# An antibody Fv against a Bacillaceae AP2 domain-containing protein

The binder covers a stretch of strand and loop on an AP2 domain-containing protein from Bacillaceae and reaches onto a nearby helix. This surface offers a methionine, aromatic side chains and exposed backbone, with charged residues around them.

Target sequence: MTSNLYQAKAGDGFKMTGMNRRNSFFSTPKEAVSEALALKEKMDKRYENGIEWDYNGKMTGSTNKMKILRGYLNGDRESVAFYLQIVTVKNQKEKVSVVSPKKPKTVSSKDKEVLNKVIKLLK

Starting Fv: VH: EVQLVQSGAEVKKPGASVKVSCKASGYTFIDYSIHWVRQAPGQGLEWIGGIALLFDKIKYRQKFQGRVTMTADTSTSTVYMELSSLRSEDTAVYYCARLSGNFDSDRDISPFDVWGQGTLVTVSS VL: DVQVTQSPSSLSASVGDRVTITCRSSQSNGYYLSLITNSWYLHKPGKAPQLLIYEYSNRASGVPDRFSGSGSGTDFTLTISSLQPEDFATYYCMQDFKTPLTFGQGTKVEIK

Structure prediction before any mutation:
């Protein structure tokens, strides 16, 4: 009974808003990254695939609120407007919905690299 | 019931500061950004800035940069706006309003659907 | 910044009239004009603004059917099909694509 739970979020700094499935928890980091990549697909569609994701950037934030990928709109690199985040929830005592993630339609090799880095960092 | 309840009217001298509170209830506080909008006498609505806890972001309109500070207290579900170095031109009704940032609704973006009742700030010598 | 221009600035009308207010958003360096959306607010003195229309044509909860919105891209229209006594107010268009969030200058609807 030592398992953490995980959540996935996507941030939109242009609209000062974000995306997640409310009250949804995942049992593994892999599942949370899958959900985050599905959120990324929604955000990409919203912006007509105009978000430039920085796969060479470093993951930042604390281990319990880790920004795993950042993106920018063309011509607005200073905003640091978009990001994917994995939230680690330790010692959750209240009843929550542990669910299966949504899956992205495609997973690129760079997306797999992000997944592998997250699993290593959150082990 | 979703509500934003603001602190009461303030009368200030030029050069002073004012701190207006906006207490939220009836919804999950961090799921909405809180924005401040003012209306000076005879003028239209003017956005001042906003705070979005979901992605740890605060933005101010440039003309207020350096004079405005927005903070939040999640334990009381309250947002504060402090405006310093007050001028007579800062006399206005100040409103807080929420803006949705969550996929739980059928909409990608919910505009300002809930507003506070307004706080009159009068700056006079 | 996205500029928002409303027209007209004011109008006089009678109960029962059809009223049309227009709003145009600019995007001087925007690459995503198709993503600019707007909302319409009603504002009476001494009261908080009230959301009427969002995302072009969606009525907010509790807003009567006589209010309708239309538009695409940067051009938006609010229509009141049959003006009622409670509709005499100032109407604001707001763009909600990008901060700073910007309002039109307002359209005051007055009784003739």
């Amino acid at each position: 009974m030592t398992s953490n739970l995980y959540q996935a979020k996507a941030g939109d700094g242009f609209k000062m808003t974000g995306m997640n499935r409310r009250n949804s928890f995942f049992s593994t980091p892999k599942e949370a990254v899958s959900e985050a990549l599905a959120l990324k697909e929604k955000m990409d569609k919203r912006y007509e695939n105009g978000i430039e994701w920085d796969y060479n950037g470093k993951m930042t934030g604390s281990t319990n609120k880790m920004k795993i990928l950042r993106g920018y709109l063309n011509g607005d690199r200073e905003s640091v407007a978009f990001y994917l985040q994995i939230v680690t929830v330790k010692n959750q005592k209240e009843k929550v919905s542990v669910v299966s993630p949504k899956k992205p339609k495609t997973v690129s090799s760079k997306d797999k690299e992000v997944l592998n880095k997250v699993i290593k960092l959150l082990k | 019931e979703v509500q934003l309840v603001q602190s009461g009217a303030e009368v200030k001298k030029p050069g002073a500061s004012v701190k207006v509170s906006c207490k939220a209830s009836g919804y999950t506080f961090i799921d909405y950004s809180i924005h401040w909008v003012r209306q000076a006498p005879g003028q239209g609505l003017e956005w001042i800035g906003g705070i979005a806890l979901l992605f740890d972001k605060i933005k101010y309109r440039q003309k207020f940069q350096g004079r405005v500070t927005m903070t939040a207290d999640t334990s009381t579900s309250t947002v504060y706006m402090e405006l310093s170095s007050l001028r007579s031109e800062d006399t206005a009704v100040y409103y807080c309003a929420r803006l949705s940032g969550n996929f739980d609704s059928d909409r990608d973006i919910s505009p300002f659907d809930v507003w506070g009742q307004g706080t009159l700030v009068t700056v006079s010598s | 910044d996205v500029q928002v221009t409303q027209s007209p600035s004011s109008l006089s009308a009678s109960v029962g009239d059809r009223v049309t207010i227009t709003c145009r958003s600019s995007q001087s360096n925007g690459y995503y004009l198709s993503l600019i959306t707007n909302s319409w607010y009603l504002h009476k003195p001494g009261k908080a603004p009230q959301l009427l229309i969002y995302e072009y044509s969606n009525r907010a909860s509790g807003v009567p059917d006589r209010f309708s919105g239309s538009g695409s891209g940067t051009d938006f229209t609010l229509t009141i099909s049959s003006l009622q006594p409670e509709d005499f107010a100032t109407y604001y268009c707001m763009q909600d694509f990008k901060t700073p969030l910007t309002f039109g200058q307002g359209t005051k609807v007055e009784i003739k």

Nothing is measured in a lab: the structures are computed, and so is every effect judged from them. Binder residues carry H: or L: for the heavy or light chain, target residues have no prefix, and numbering is sequential along each chain. Each candidate is made from, and compared with, the best design so far, called the template.

## CDR-L3 and CDR-H1

What happens when L:Thr99, in CDR-L3, is changed to Val?

Prediction: a gain, and this candidate becomes the template. Threonine only grazes Phe14 and Met16, whereas valine rests against Met16 and forms a backbone-to-backbone hydrogen bond with Phe14. Trading a hydroxyl for a methyl probably suits the nonpolar methionine and helps the backbones meet.

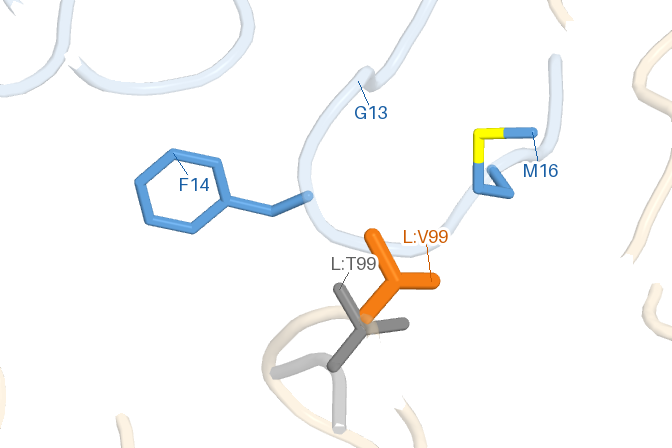
L:Thr99 to Val, with the old side chain gray, the new one orange, and target residues Gly13, Phe14 and Met16 blue. Throughout, dashed lines are the polar contacts of just the one model drawn; a bond that most other predictions lack is treated as absent in the text.

How does H:Ser33 to Arg fare in CDR-H1?

Prediction: a large loss. Serine hydrogen-bonds to the backbone of Met16, while the arginine candidate cannot be placed reliably on the target. A long, charged side chain probably has no room so close to the target's main chain.

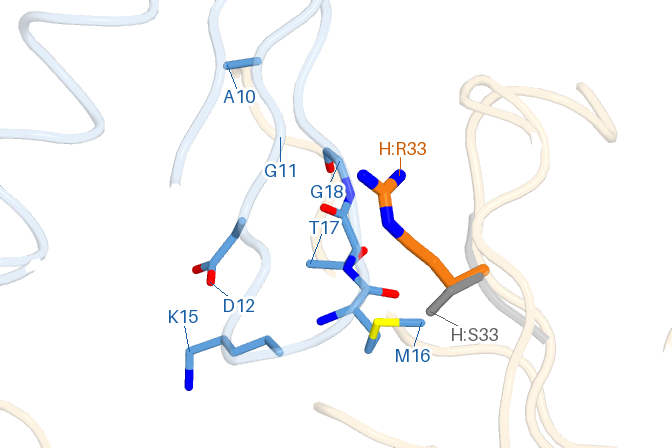
H:Ser33 to Arg, laid onto the template's pose near Lys15, Met16, Thr17 and Gly18.

Back in CDR-L3, what does L:Val99 to Ser do?

Prediction: strongly deleterious, so valine stays. The template's contacts with Phe14 and Met16 give way to an uncertain binding arrangement. Serine is smaller and more polar, and presumably offers Met16 too little nonpolar surface.

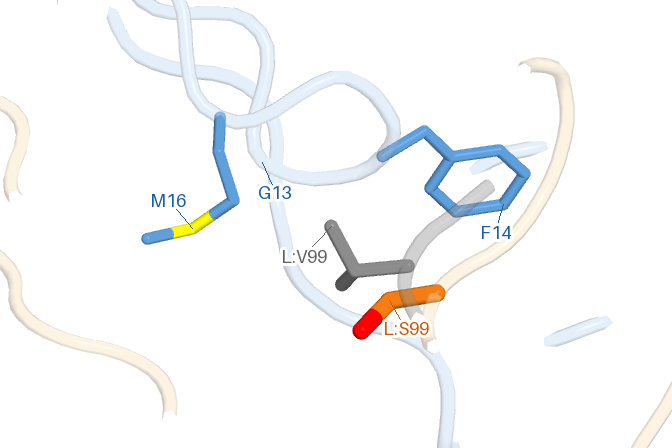
L:Val99 to Ser, laid onto the template's pose beside Gly13, Phe14 and Met16.

## CDR-H2 and the surrounding loops

What should we expect from H:Leu54 to His, in CDR-H2?

Prediction: the candidate is expected to bind worse. Leucine lies against Lys9 and Gly18, and histidine keeps only Gly18. A rigid, polar ring may follow the lysine's hydrocarbon stem less well.

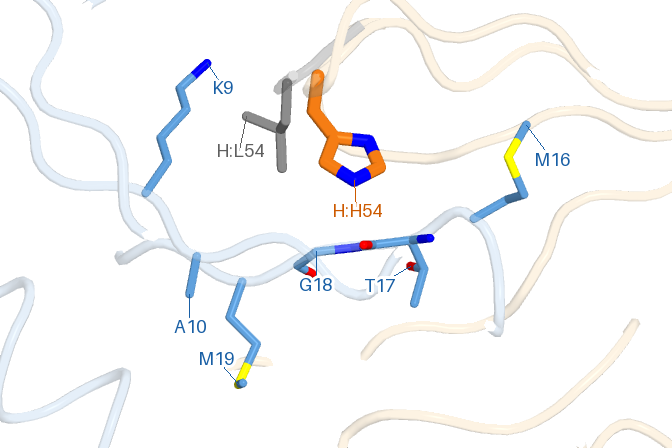
H:Leu54 to His, with Lys9, Thr17, Gly18 and Met19.

And L:Phe97 to Asp, in CDR-L3?

Prediction: unfavorable. Phenylalanine sits against Phe14 and Tyr47, while the aspartate candidate has no dependable placement. A short carboxylate is probably a poor partner for these aromatic rings.

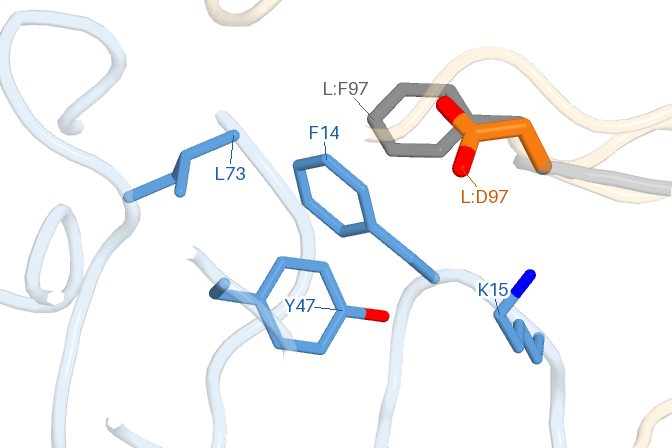
L:Phe97 to Asp, laid onto the template's pose among Phe14, Lys15, Tyr47 and Leu73.

What follows from H:Asp31 to Tyr, in CDR-H1?

Prediction: a large loss. Aspartate only brushes Asn20 and Arg22 in this template, though it forms a salt bridge with Arg22 in the starting design. With tyrosine, the modelled complex is uncertain. Lost charge attraction or added bulk could be responsible, but such light contacts do not explain the size of the effect.

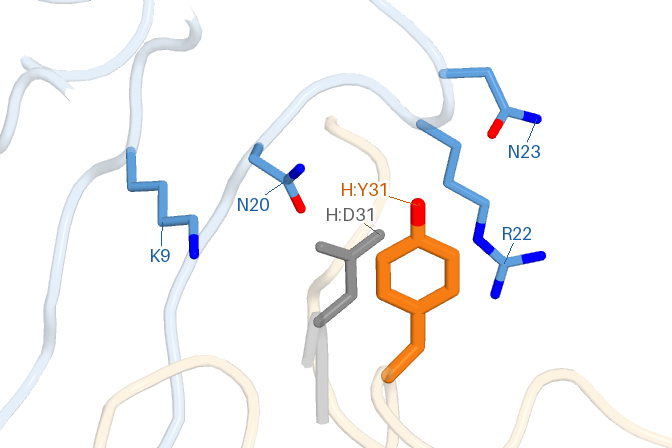
H:Asp31 to Tyr, with Lys9, Asn20, Arg22 and Asn23.

How does CDR-H2 respond to H:Gly50 to Asp?

Prediction: the substitution is computed to be highly unfavorable. Glycine is just within reach of Met16, and the aspartate candidate finds no convincing fit. Adding a charged side chain where there was none may crowd the base of the loop.

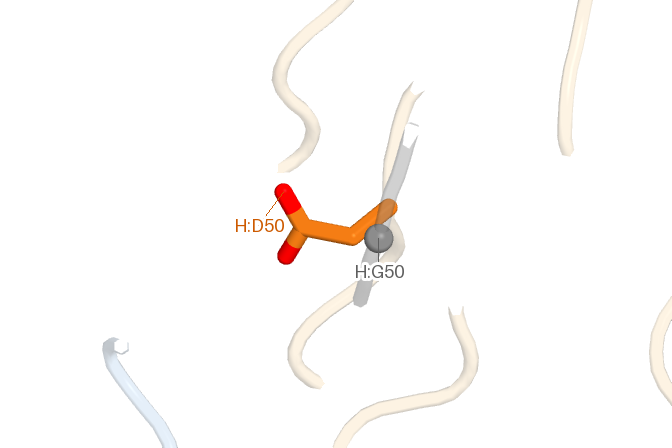
H:Gly50 to Asp, with no target residue close enough to be drawn.

Farther along that loop, what about H:Lys57 to Leu?

Prediction: beneficial, and the substitution joins the template. Lysine contacts Met16 and Val80, whereas leucine contacts Gly13 and Met16. Nearby, H:Phe55 gains packing with Met19 and a backbone hydrogen bond to Tyr83, and H:Leu54 trades its packing on Lys9 and Gly18 for a backbone hydrogen bond to Lys9. H:Ser33 loses its bond to Met16. An uncharged, branched side chain beside the methionine seems to reseat the loop.

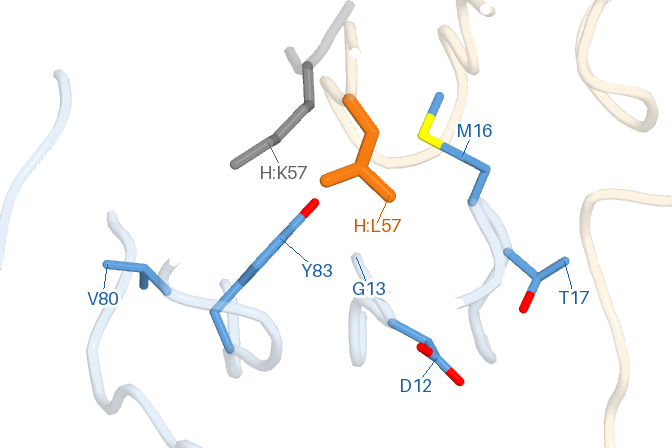
H:Lys57 to Leu, with Gly13, Met16, Val80 and Tyr83.

## Around Phe14 and Met16

What does reversing a charge in CDR-L3, with L:Lys98 to Glu, bring?

Prediction: a loss. Both side chains touch Phe14, but only lysine forms a salt bridge with Asp76, which glutamate would be expected to repel. L:Phe97 also loses its packing on Phe14, while L:Leu35 picks up Arg46.

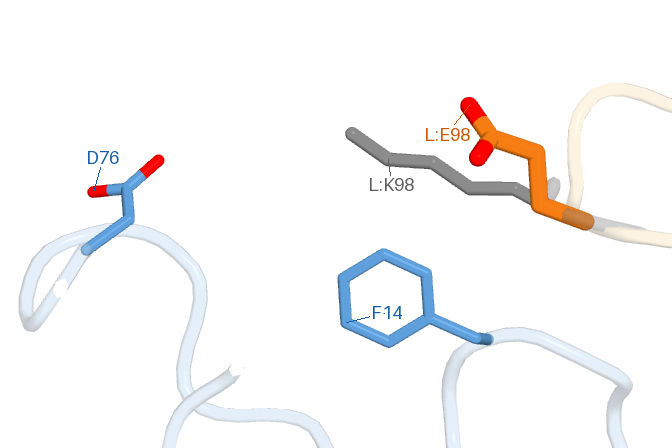
L:Lys98 to Glu, with Phe14 and Asp76.

What if the substitution is L:Lys98 to Tyr?

Prediction: this candidate is also expected to bind worse, and lysine stays. Tyrosine keeps the Phe14 contact but lacks the bridge to Asp76. Since a neutral residue is also unfavorable, losing the positive charge appears to be enough, even without repulsion.

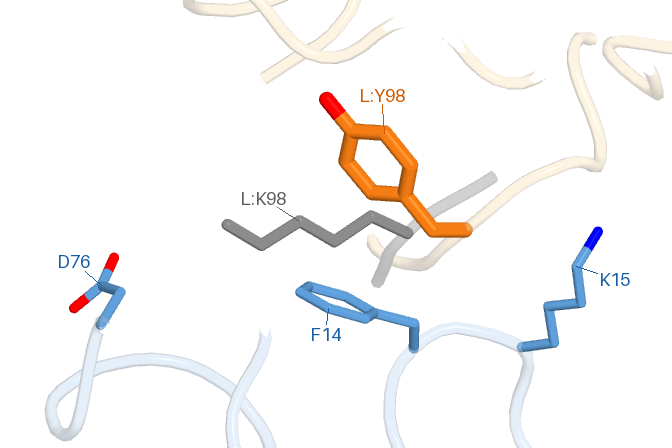
L:Lys98 to Tyr, with Phe14, Lys15 and Asp76.

In CDR-H1, how does H:His35 to Trp turn out?

Prediction: strongly deleterious. Histidine rests against Met16, whereas tryptophan holds no consistent contact with the target. The larger ring system probably does not fit the space beside the methionine.

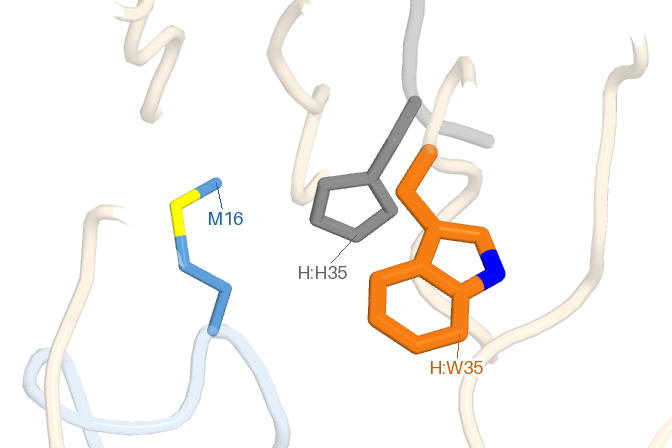
H:His35 to Trp, with Met16.

What comes of shortening a CDR-H2 side chain, with H:Leu57 to Val?

Prediction: unfavorable, so leucine is kept. Valine retains Met16 but no longer reaches Gly13. H:Ser33 regains its bond to Met16 and H:Leu54 its packing on Lys9, but H:Phe55 loses Met19, H:Phe103 loses Arg46, and H:Asn102 loses its bond to the Asn20 backbone. The position seems to need leucine's reach as well as its nonpolar character.

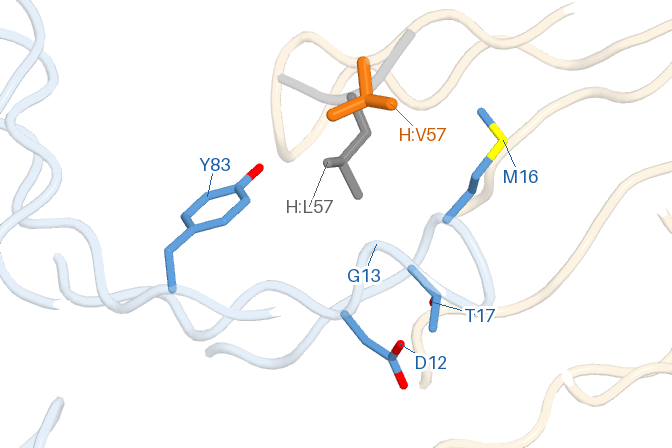
H:Leu57 to Val, with Asp12, Gly13, Met16 and Tyr83.

## The heavy-chain loops from Thr17 to Arg22 and the nearby strands

How does H:Leu54 to Tyr, in CDR-H2, compare with the template?

Prediction: deleterious. Tyrosine keeps the backbone hydrogen bond to Lys9, adds packing on Lys9 and Asn20, and hydrogen-bonds to Asn20. Yet H:Phe55 loses Met19, and H:Gly101 and H:Asn102 lose their bonds to the backbones of Gly18 and Asn20, respectively. The ring seems to make its contacts at its neighbors' expense.

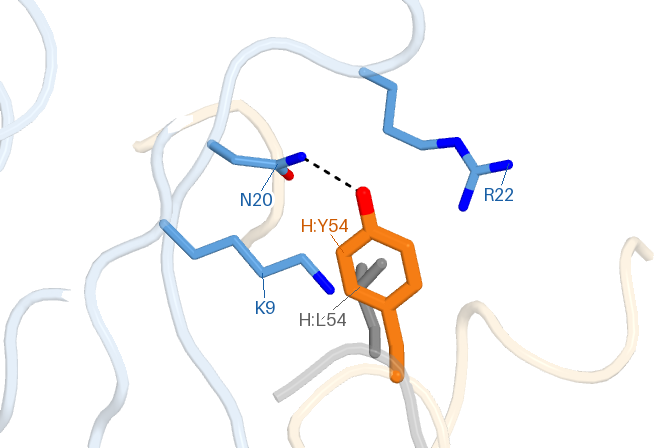
H:Leu54 to Tyr, with Lys9, Asn20 and Arg22.

Moving to CDR-H3, what does H:Ser100 to Tyr do?

Prediction: the candidate is expected to bind better and becomes the template. Serine and tyrosine both merely skim Thr17. Elsewhere, H:Leu54 gains Arg22, H:Phe55 exchanges Ala10 for Asn20, and H:Asn102 loses a hydrogen bond to Asn20. Direct contacts do not explain the gain, which may come from a change in how the loops sit.

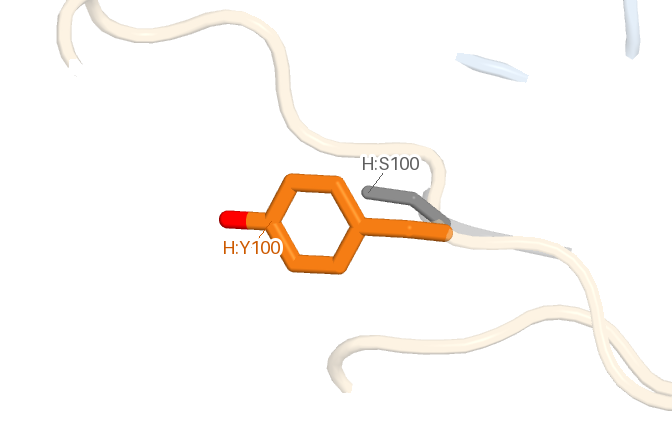
H:Ser100 to Tyr, with no target residue near enough to be drawn.

Across in CDR-L3, what is the effect of L:Val99 to Ile?

Prediction: a loss. Isoleucine keeps both the backbone bond with Phe14 and the packing on Met16, so the contacts offer no explanation. Taken with threonine and serine, the result suggests a nonpolar site sized for valine.

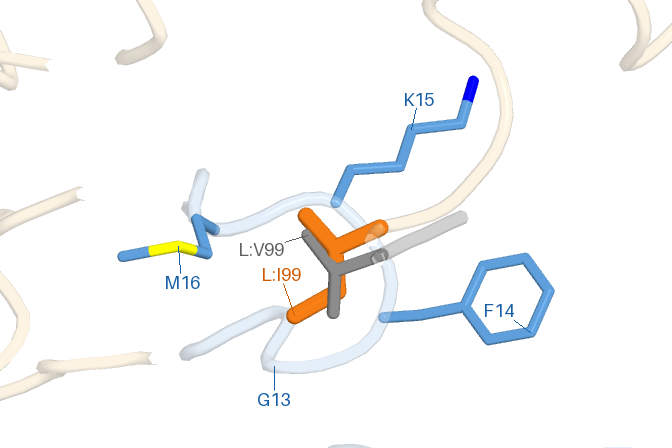
L:Val99 to Ile, with Gly13, Phe14, Lys15 and Met16.

Where does H:Asp56 to His, in CDR-H2, leave the design?

Prediction: the substitution is computed to be unfavorable. Aspartate forms a salt bridge with Lys65, whereas histidine leans on that lysine and hydrogen-bonds to Gln85. H:Phe55 gains Ala10 and H:Asn102 gains packing on Asn20, while H:Leu54 loses Arg22. The new contacts apparently do not repay the lost charge pair.

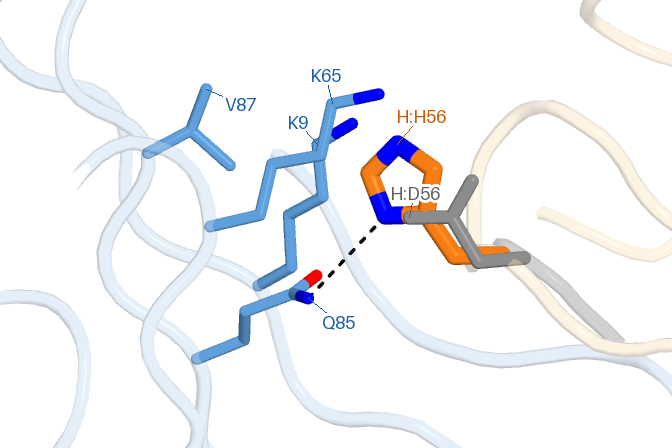
H:Asp56 to His, with Lys9, Lys65, Gln85 and Val87.

And what of H:Thr28 to Gln, in CDR-H1?

Prediction: neutral, and the template is unchanged. Threonine hardly reaches Arg22, while the longer glutamine lies against it. H:Leu54 loses its own contact with Arg22, and L:Leu35 gains Glu48. These exchanges may simply cancel.

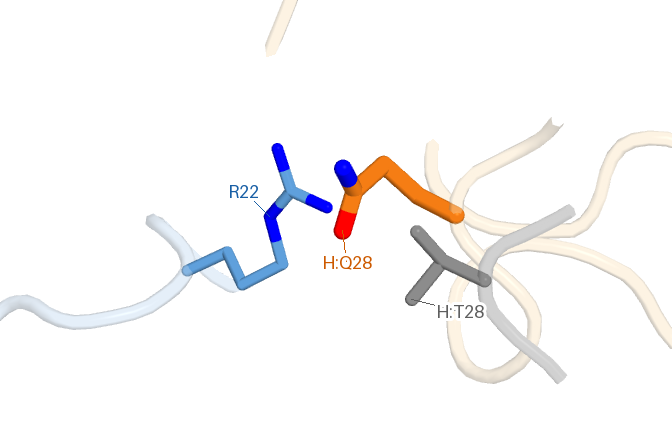
H:Thr28 to Gln, with Arg22.

## The whole interface

The best design of the series combines L:Thr99 to Val, H:Lys57 to Leu and H:Ser100 to Tyr. It is predicted to bind far better than the start, with moderate confidence in the modelled interface.

Final Fv: VH: EVQLVQSGAEVKKPGASVKVSCKASGYTFIDYSIHWVRQAPGQGLEWIGGIALLFDLIKYRQKFQGRVTMTADTSTSTVYMELSSLRSEDTAVYYCARLYGNFDSDRDISPFDVWGQGTLVTVSS VL: DVQVTQSPSSLSASVGDRVTITCRSSQSNGYYLSLITNSWYLHKPGKAPQLLIYEYSNRASGVPDRFSGSGSGTDFTLTISSLQPEDFATYYCMQDFKVPLTFGQGTKVEIK

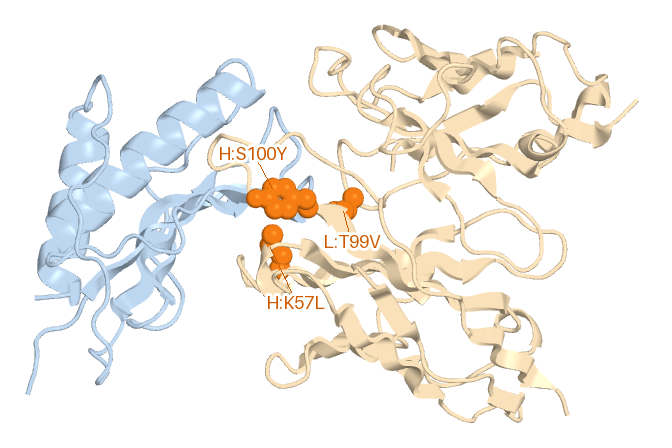
The final complex, with the target pale blue, the binder pale orange, and side chains that differ from the start as orange spheres.

What does this target want from a binder? The predictions favor a close fit around Met16, supplied by H:His35, H:Leu57, H:Lys59 and L:Val99. Among the residues tried, nonpolar side chains of a particular size do best: valine at L:99 and leucine at H:57. They also favor leucine at H:54, phenylalanine at L:97 and, for less clear reasons, tyrosine at H:100.

In the final model, H:Phe55 covers Lys9 and Thr17 through Asn20, while backbone hydrogen bonds tie CDR-L3 to Phe14 and Lys15, and CDR-H3 to Gly18. Around this center, the predictions favor complementary charges: H:Asp31 with Arg22, H:Asp56 with Lys65, and L:Lys98 with Asp76. H:Asp104 also pairs with Lys102, though no candidate tests it.

The predictions argue most strongly against adding bulk or charge at H:Ser33 and H:Gly50, placing large aromatics at H:Asp31 and H:His35, or making L:Val99 small and polar. They also disfavor new contacts that come at the cost of a salt bridge or of neighboring bonds from CDR-H3 to the target's backbone.